# Side-chain replacements in a nanobody against a MerR-type regulator

The target was a MerR-type regulator from Bacillaceae.

Target sequence: ATLSLGLLETSNQGLDEEHQENEFEQITDAVNTFIYSIYDVRDDNREERQKDAELVVTKDMMERFFPETEEETTLSMEYRIKDINIYPSVEKESALVVFEGSTVNLNNGQREDNRITVEAFLQNEGEKWIVNDFKQIHAETLGS

Starting nanobody, numbered sequentially along the chain: EVQLVESGGGLVQAGGSLRLSCVASGITESLFGMAWYRQPPGNERDWVATILLGFTDYADSVKGRFTVSRDNAKNTLYLQMNSLEPEDTATYYCWDILRHIWGQGTLVTVSS

This is the structural model for those sequences.
């Protein structure tokens, strides 16, 4: 009788901790994929970014950032993410993101480093977390 | 629906100046990266200038005469065109780097 009670209590605590860690990781992964799909803009990677975004954002977000287009052109500049830190909050259904990257001039190879701060907002759709909005809070140039 | 609308085109004499605007409507987040292109009558669309997170570059033919800038509070991209030449005559388009969408264009005619 006592052993049965103890096993039950331990099982419940283990499930709660695993669930919370799973949601934390799900938000982090969704936000990481989202930020790369919006900011890591390279020549010829729009289709890849669009496919990645479809996995982690709402339909409204897809229409905002990947509208239908008929004509393409080559880029003169790219943005390359170098480092990203994500601070999720299950309670707030959001994440704070601070990342660094470089704007790269494809014509002459000059570059400018930046640090960008974003807040991403999410919703839970039962089995996964989906990004439904974001705000770019701040962007600053790092030593030129 | 996100749309880009250019304005500020018109007729100007050689040596004159114009300032073009491109207003992004729809969702009001900061503009990430934008470019200006131009299409001379009967010709292909040519790159003019790009701005991405404040970093800018220009086609050789306009360097020193044109300046691209933006006002993030208004979601507006600008092209200041100085020392205009008849060869600058074209329809000018803005283009959103992230979304791959074009505006409808604004005509600039430079007379000699």
């Amino acid at each position: 009788a006592t052993l049965s009670l103890g096993l039950l209590e331990t099982s419940n605590q283990g499930l709660d901790e695993e669930h919370q860690e799973n949601e934390f990781e799900q938000i982090t992964d969704a936000v990481n994929t989202f930020i790369y799909s919006i900011y890591d803009v390279r020549d010829d990677n729009r289709e890849e970014r669009q496919k990645d975004a479809e996995l982690v954002v709402t339909k409204d977000m897809m229409e905002r950032f990947f509208p239908e287009t008929e004509e393409e052109t080559t880029l003169s500049m790219e943005y390359r993410i170098k480092d990203i830190n994500i601070y999720p909050s299950v309670e707030k259904e959001s994440a704070l993101v601070v990342f660094e990257g470089s704007t790269v001039n494809l014509n002459n190879g000059q570059r400018e480093d930046n640090r960008i701060t974003v807040e991403a907002f999410l919703q839970n759709e039962g089995e996964k977390w989906i990004v439904n909005d974001f705000k770019q809070i701040h962007a600053e140039t790092l030593g030129s | 629906e996100v749309q880009l609308v250019e304005s500020g085109g018109g007729l100007v004499q050689a040596g004159g100046s114009l300032r073009l605007s491109c207003v992004a409507s729809g969702i009001t987040e900061s503009l990430f990266g934008m470019a200006w292109y131009r299409q001379p009558p009967g010709n292909e669309r040519d790159w003019v200038a790009t701005i991405l997170l404040g970093f800018t570059d220009y086609a050789d033919s306009v360097k020193g005469r044109f300046t691209v800038s933006r006002d993030n509070a208004k979601n507006t991209l600008y092209l200041q065109m100085n020392s205009l030449e008849p060869e600058d005559t074209a329809t000018y388009y803005c283009w959103d780097i992230l979304r791959h969408i074009w505006g409808q264009g604004t005509l600039v005619t430079v007379s000699s």

All structures were modelled, and whether a change helped or harmed binding was predicted by computation, without experimental confirmation.

## 1. L52R

The CDR2 replacement L52R was computed to be strongly unfavorable. In the starting design, the initial template, leucine lay against target strand residues M77, E78 and T103. The arginine candidate could not be placed reliably, suggesting that a long, charged side chain fitted this surface poorly despite the nearby glutamate.

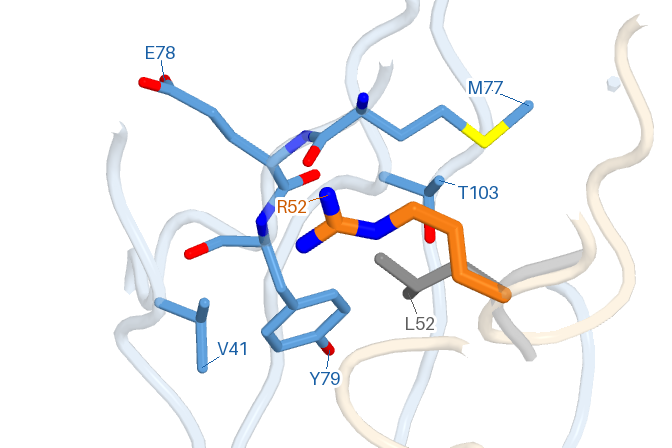
L52R (old side chain gray, new orange) overlaid on the template's pose, with target M77, E78 and T103 in blue. Throughout, dashed lines are the polar contacts of just the one model drawn; a bond that most other predictions lack is treated as absent in the text.

## 2. I27D/T56V

Together, I27D in CDR1 and T56V in CDR2 were computed to be highly unfavorable. Binder I27 had no consistent contact, and aspartate only grazed target R64. Threonine and valine at position 56 both merely brushed target M77. These marginal contacts did not explain the loss.

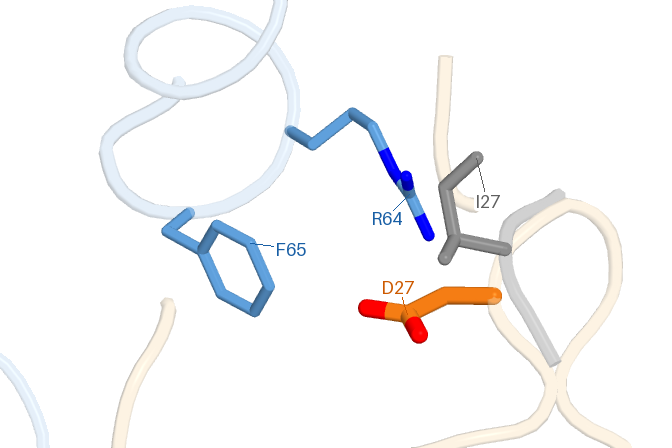
I27D with target R64 and F65.

## 3. L98S

Introducing L98S into CDR3 was computed to be markedly unfavorable. Leucine had rested on I38 and F65, hydrophobic residues of the target's helices, whereas serine left the binding mode uncertain. A small hydroxyl-bearing side chain was probably a poor match for these nonpolar surroundings.

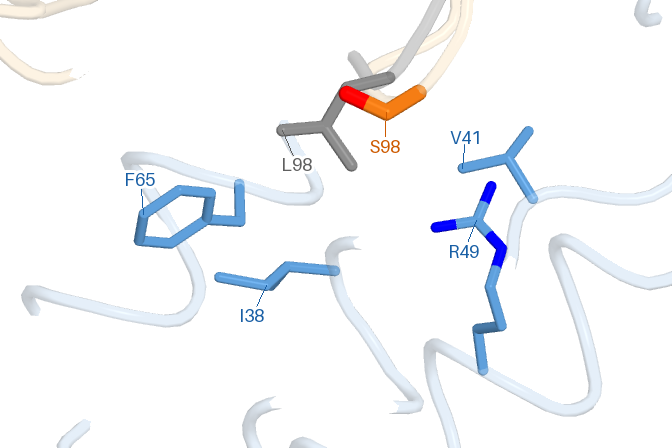
L98S with target I38, V41, R49 and F65.

## 4. E29D

E29D, which shortened an acidic CDR1 side chain by one methylene, was computed to be unfavorable. Aspartate preserved both the salt bridge to target R64 and the packing against F65, and also touched target F134. The contacts thus showed no clear defect, although glutamate's longer reach may have allowed better geometry.

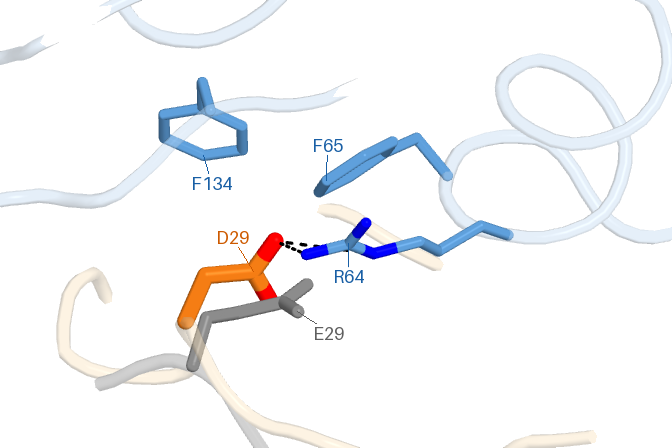
E29D with target R64, F65 and F134.

## 5. L53H

L53H in CDR2 was computed to be favorable, and this candidate became the template. Histidine retained leucine's contacts with target Y79 and I116 and added target Y39. Its flat, polar ring plausibly suited the tyrosines better than a branched aliphatic group. The gain came even though binder F32 left target Y79 and framework Y37 lost its hydrogen bonds to target T73 and T74.

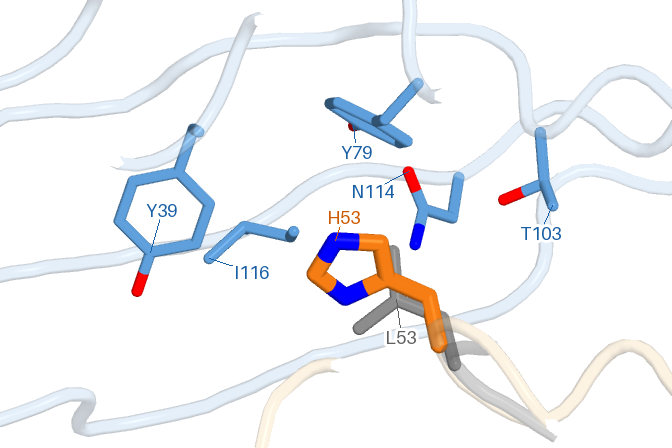
L53H with target Y39, Y79 and I116.

## 6. H53L/H100D

The reversion H53L, combined with H100D in CDR3, was computed to be strongly unfavorable. Binder H53 had contacted target Y39, Y79 and I116, while H100 lay against target R46 and T69 and hydrogen-bonded to T69 through its backbone. No dependable pose emerged. Since this candidate differed from the starting design only by H100D, the aspartate was the likelier cause.

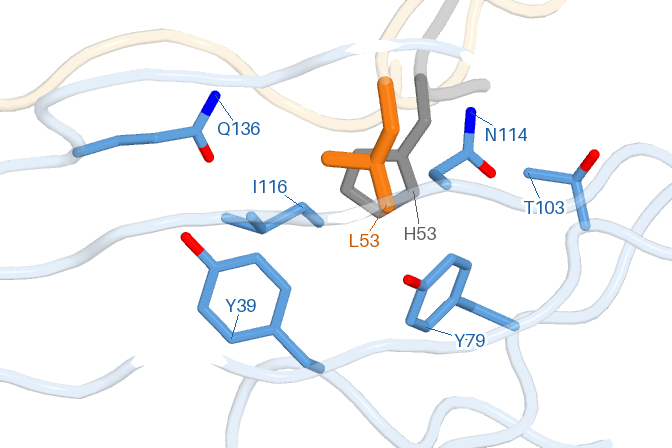
H53L with target Y39, Y79 and I116.

## 7. F55Y/I101N

Pairing F55Y in CDR2 with I101N in CDR3 was computed to be very unfavorable. Phenylalanine had covered target M77, T103, Q110, R111 and E112. Tyrosine hydrogen-bonded to target N105 and Q110 but no longer lay against R111 or E112, and asparagine nearly lost isoleucine's contact with target P67.

The nanobody also shifted, breaking the links from its T28 to target R64 and from its R45 and W102 to target E71. The new hydrogen bonds apparently did not offset these losses, but neither replacement could be blamed individually.

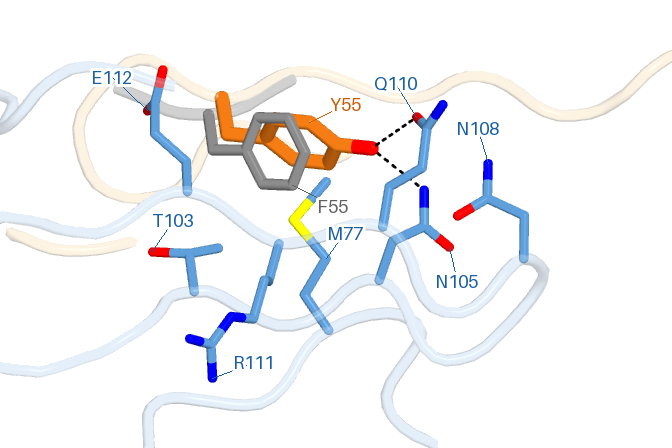
F55Y with target M77, T103, N105 and Q110.

## 8. R99I

In CDR3, R99I was computed to be highly unfavorable. Arginine had hydrogen-bonded to the backbone of target R64 and rested on F65 and P67, while its own backbone bonded to target R46. Isoleucine kept only the F65 contact. Binder L98 lost F65, and binder E29 exchanged target R64 and F65 for K135 and Q136. Arginine's length and hydrogen-bond donors therefore seemed to organize the neighboring contacts as well.

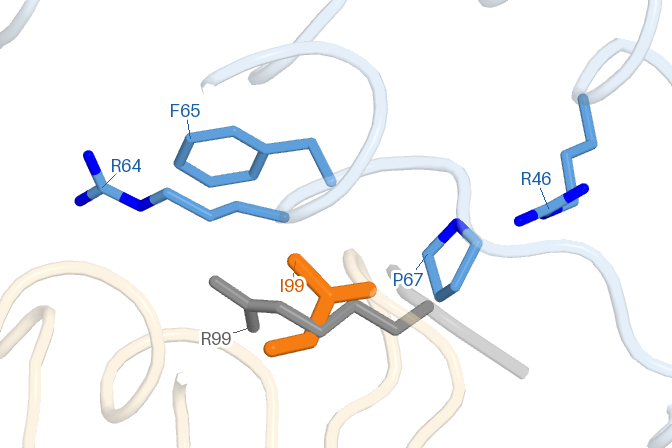
R99I with target R46, R64, F65 and P67.

## 9. L98D

L98D was computed to be strongly unfavorable. With aspartate in place of the leucine that met target I38 and F65, the complex had no well-defined arrangement. Like the serine result, this suggested that a short polar group was costly beside these hydrophobic residues.

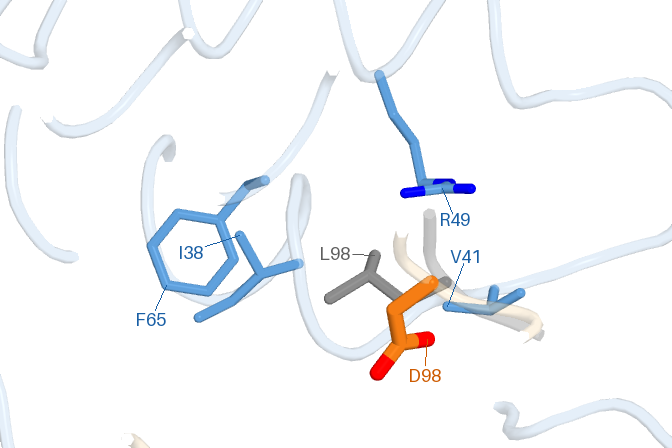
L98D overlaid on the template's pose, with target I38, R49 and F65.

## 10. L98P

At the same position, L98P was computed to be favorable and was carried forward with H53. Proline gave up the packing on target I38 and F65, but its backbone accepted a hydrogen bond from target R49. Leucine's contacts were therefore dispensable, and proline may have succeeded by stiffening CDR3 while remaining nonpolar.

Elsewhere, binder Y37 regained its hydrogen bonds to target T73 and T74, and binder L52 reached target Y79. The links from binder T28 to target R64 and from binder R45 and W102 to target E71 disappeared.

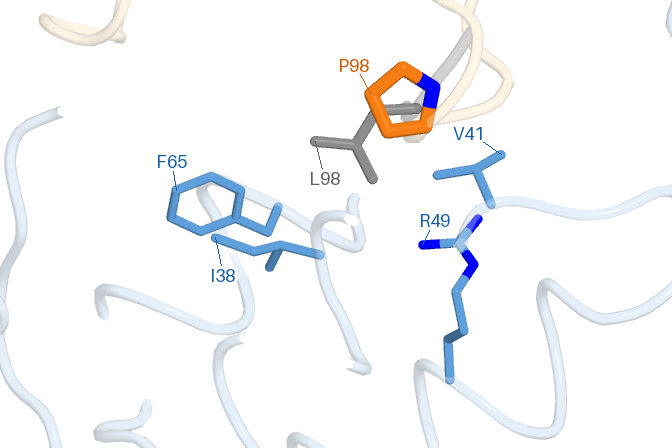
L98P with target I38, R49 and F65.

## 11. H100E

The candidate carrying H100E was computed to be markedly unfavorable. Like histidine, glutamate lay against target R46, but it formed no salt bridge there. Its backbone bonded to target T69, and binder W47 to target S76. Meanwhile, binder Y37, L52 and F55 lost interactions with target T73, E78 and Q110, respectively. As with aspartate, a nearby arginine did not seem enough to accommodate an acid.

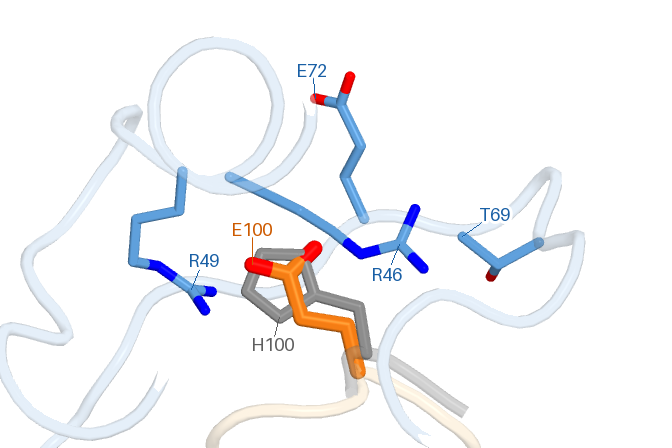
H100E with target R46, R49, T69 and E72.

## 12. L52I/F55W

The double CDR2 replacement L52I/F55W was computed to be very unfavorable. The template's leucine and phenylalanine shared target M77 and T103 and together covered much of the adjoining strand surface. The candidate's placement was unresolved. Isoleucine's branching near the backbone, tryptophan's bulk or both may have spoiled the fit, even though the side chains remained hydrophobic.

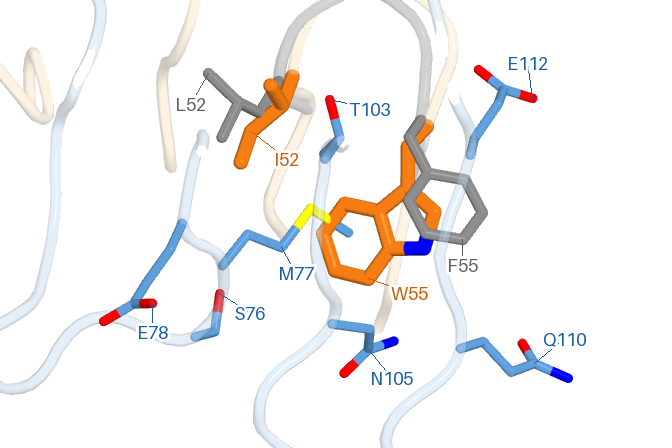
L52I/F55W overlaid on the template's pose, with target M77, E78, T103 and Q110.

## 13. F32A/D57L

F32A in CDR1 with D57L in CDR2 was computed to be strongly unfavorable. Alanine removed the ring that lay on target I38 and Y39, and leucine could not reproduce aspartate's hydrogen bonds to target N105 and N107. The candidate yielded no trustworthy pose, and the two effects could not be separated.

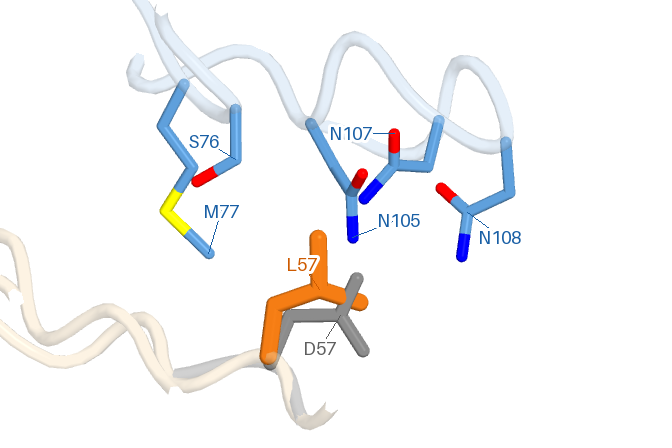
D57L overlaid on the template's pose, with target N105 and N107.

## 14. L52Q

L52Q was computed to be highly unfavorable. Leucine in this template contacted target M77, E78, Y79 and T103, whereas glutamine left the nanobody without a reliable position. Because a neutral amide fared poorly, as arginine had, the site appeared to prefer leucine's shape and nonpolar character.

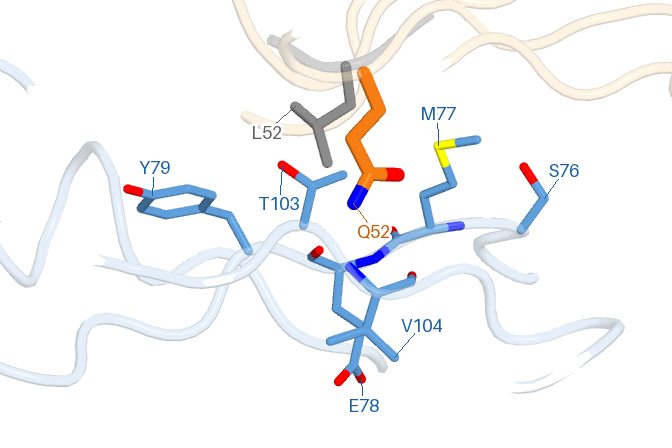
L52Q overlaid on the template's pose, with target M77, E78, Y79 and T103.

## 15. S30D/F55M

The combination of S30D in CDR1 and F55M in CDR2 was computed to be favorable, and both joined H53 and P98 in the template. Serine had no persistent contact, and aspartate only skimmed target Q136. Methionine maintained phenylalanine's contacts with target M77, T103, Q110, R111 and E112 and extended them to N105.

Binder Y37 lost its hydrogen bond to target T73, and binder L52 left target Y79. A flexible side chain may have followed the strand surface more closely, but the improvement could be credited only to the pair.

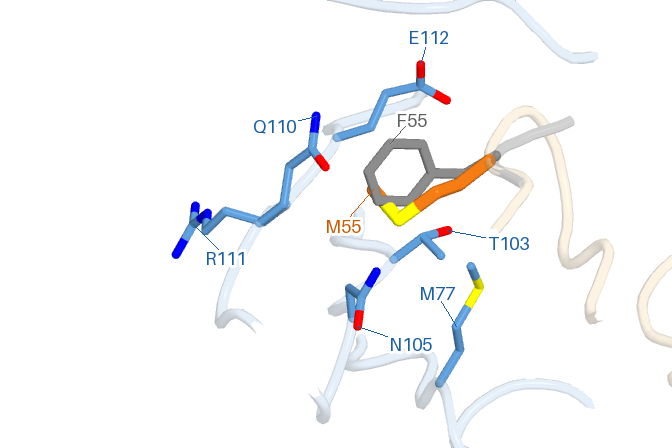
F55M with target M77, T103, N105, Q110, R111 and E112.

## 16. R99M

Replacing the CDR3 arginine through R99M was computed to be markedly unfavorable. Methionine preserved the packing on target F65 and P67 and the backbone bond to target R46, but could not bond to the backbone of target R64. Binder P98 gained target V41, while binder W102 lost its bond to the backbone of target E71. As with isoleucine, the salt bridge from binder E29 to target R64 vanished, implying that arginine's guanidinium group mattered beyond packing.

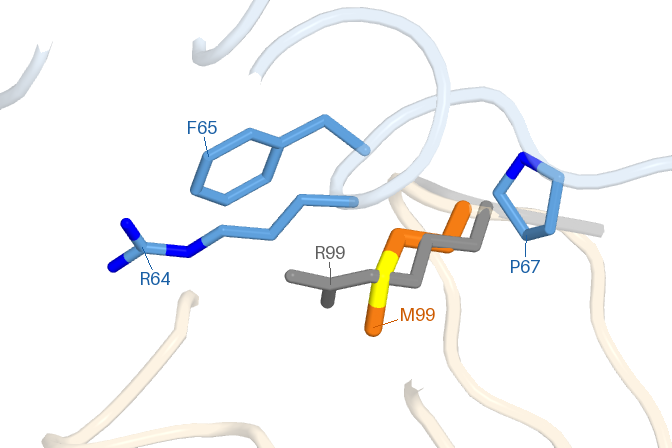
R99M with target R64, F65 and P67.

## 17. H100K

H100K was computed to be unfavorable. Lysine kept histidine's contact with target R46, hydrogen-bonded to the backbone of target D43 and bonded through its own backbone to target T69. However, binder F32 lost target I38, and binder W102 lost its bond to target E71. With both acidic and basic replacements disfavored, histidine's compact, largely neutral ring seemed the better fit.

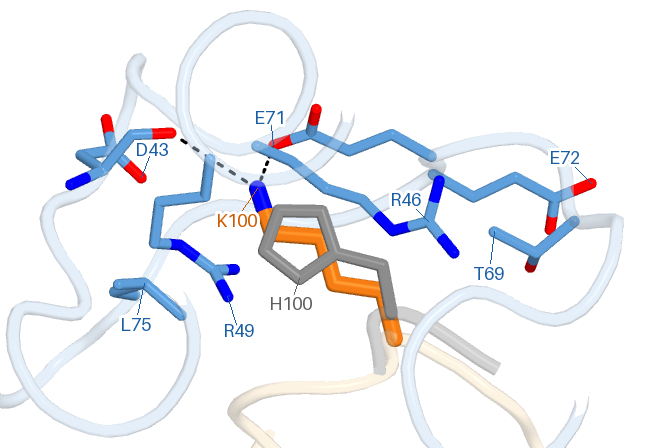
H100K with target D43, R46 and T69.

## 18. G33Y/I97L

G33Y in CDR1 together with I97L in CDR3 was computed to be unfavorable. Where glycine had no stable contact, tyrosine met target V41, L75 and M77 and hydrogen-bonded to the M77 backbone. Leucine settled against target L75, which isoleucine had only grazed, and binder H100 bonded to the backbone of target E71.

However, framework Y37 lost target T73 and T74, and framework W47 lost its packing on target S76. The added bulk may have displaced this target loop from the framework, although the responsible replacement was not isolated.

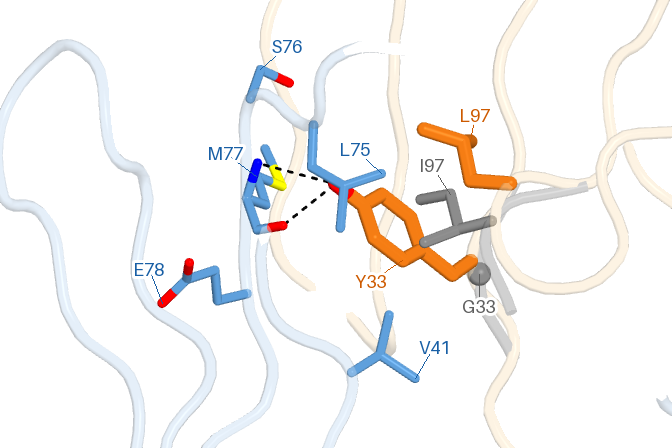
G33Y/I97L with target V41, L75, S76 and M77.

## The resulting design and the target's preferences

Candidate 15, carrying S30D/L53H/F55M/L98P, was the best design overall. Its modelled interface was well defined, and its predicted binding was far more favorable than that of the starting nanobody.

Final sequence: EVQLVESGGGLVQAGGSLRLSCVASGITEDLFGMAWYRQPPGNERDWVATILHGMTDYADSVKGRFTVSRDNAKNTLYLQMNSLEPEDTATYYCWDIPRHIWGQGTLVTVSS

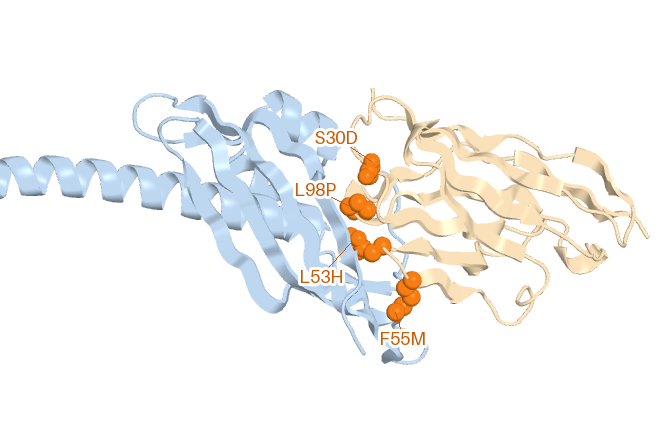
The final complex, with the target pale blue, the nanobody pale orange and side chains differing from the start as orange spheres.

Against the target's strands, the predictions favored leucine at binder position 52 on M77, E78 and T103, and histidine at 53 against Y39 and Y79. Methionine at 55 was favored in company with D30. Binder D57 supplied a hydrogen bond to target N105, and binder F32 covered target I38 and Y39, although neither was tested alone.

Near the target's helices, the predictions favored glutamate at binder position 29 for the salt bridge with R64, and arginine at 99 to reach the R64 backbone across F65 and P67. Proline was preferred at 98, with its backbone bonded to target R49, and histidine at 100 beside target R46. Framework Y37, W47 and W102 held the target loop from E71 to S76.

The predictions argued against polar or charged side chains at binder positions 52 and 98, purely hydrophobic ones at 99, charged ones at 100 and a shorter acid at 29. Larger aromatics at 33 and 55 were also disfavored, though only in paired replacements. Added contacts were no guarantee of better predicted binding, particularly when established interactions were lost elsewhere.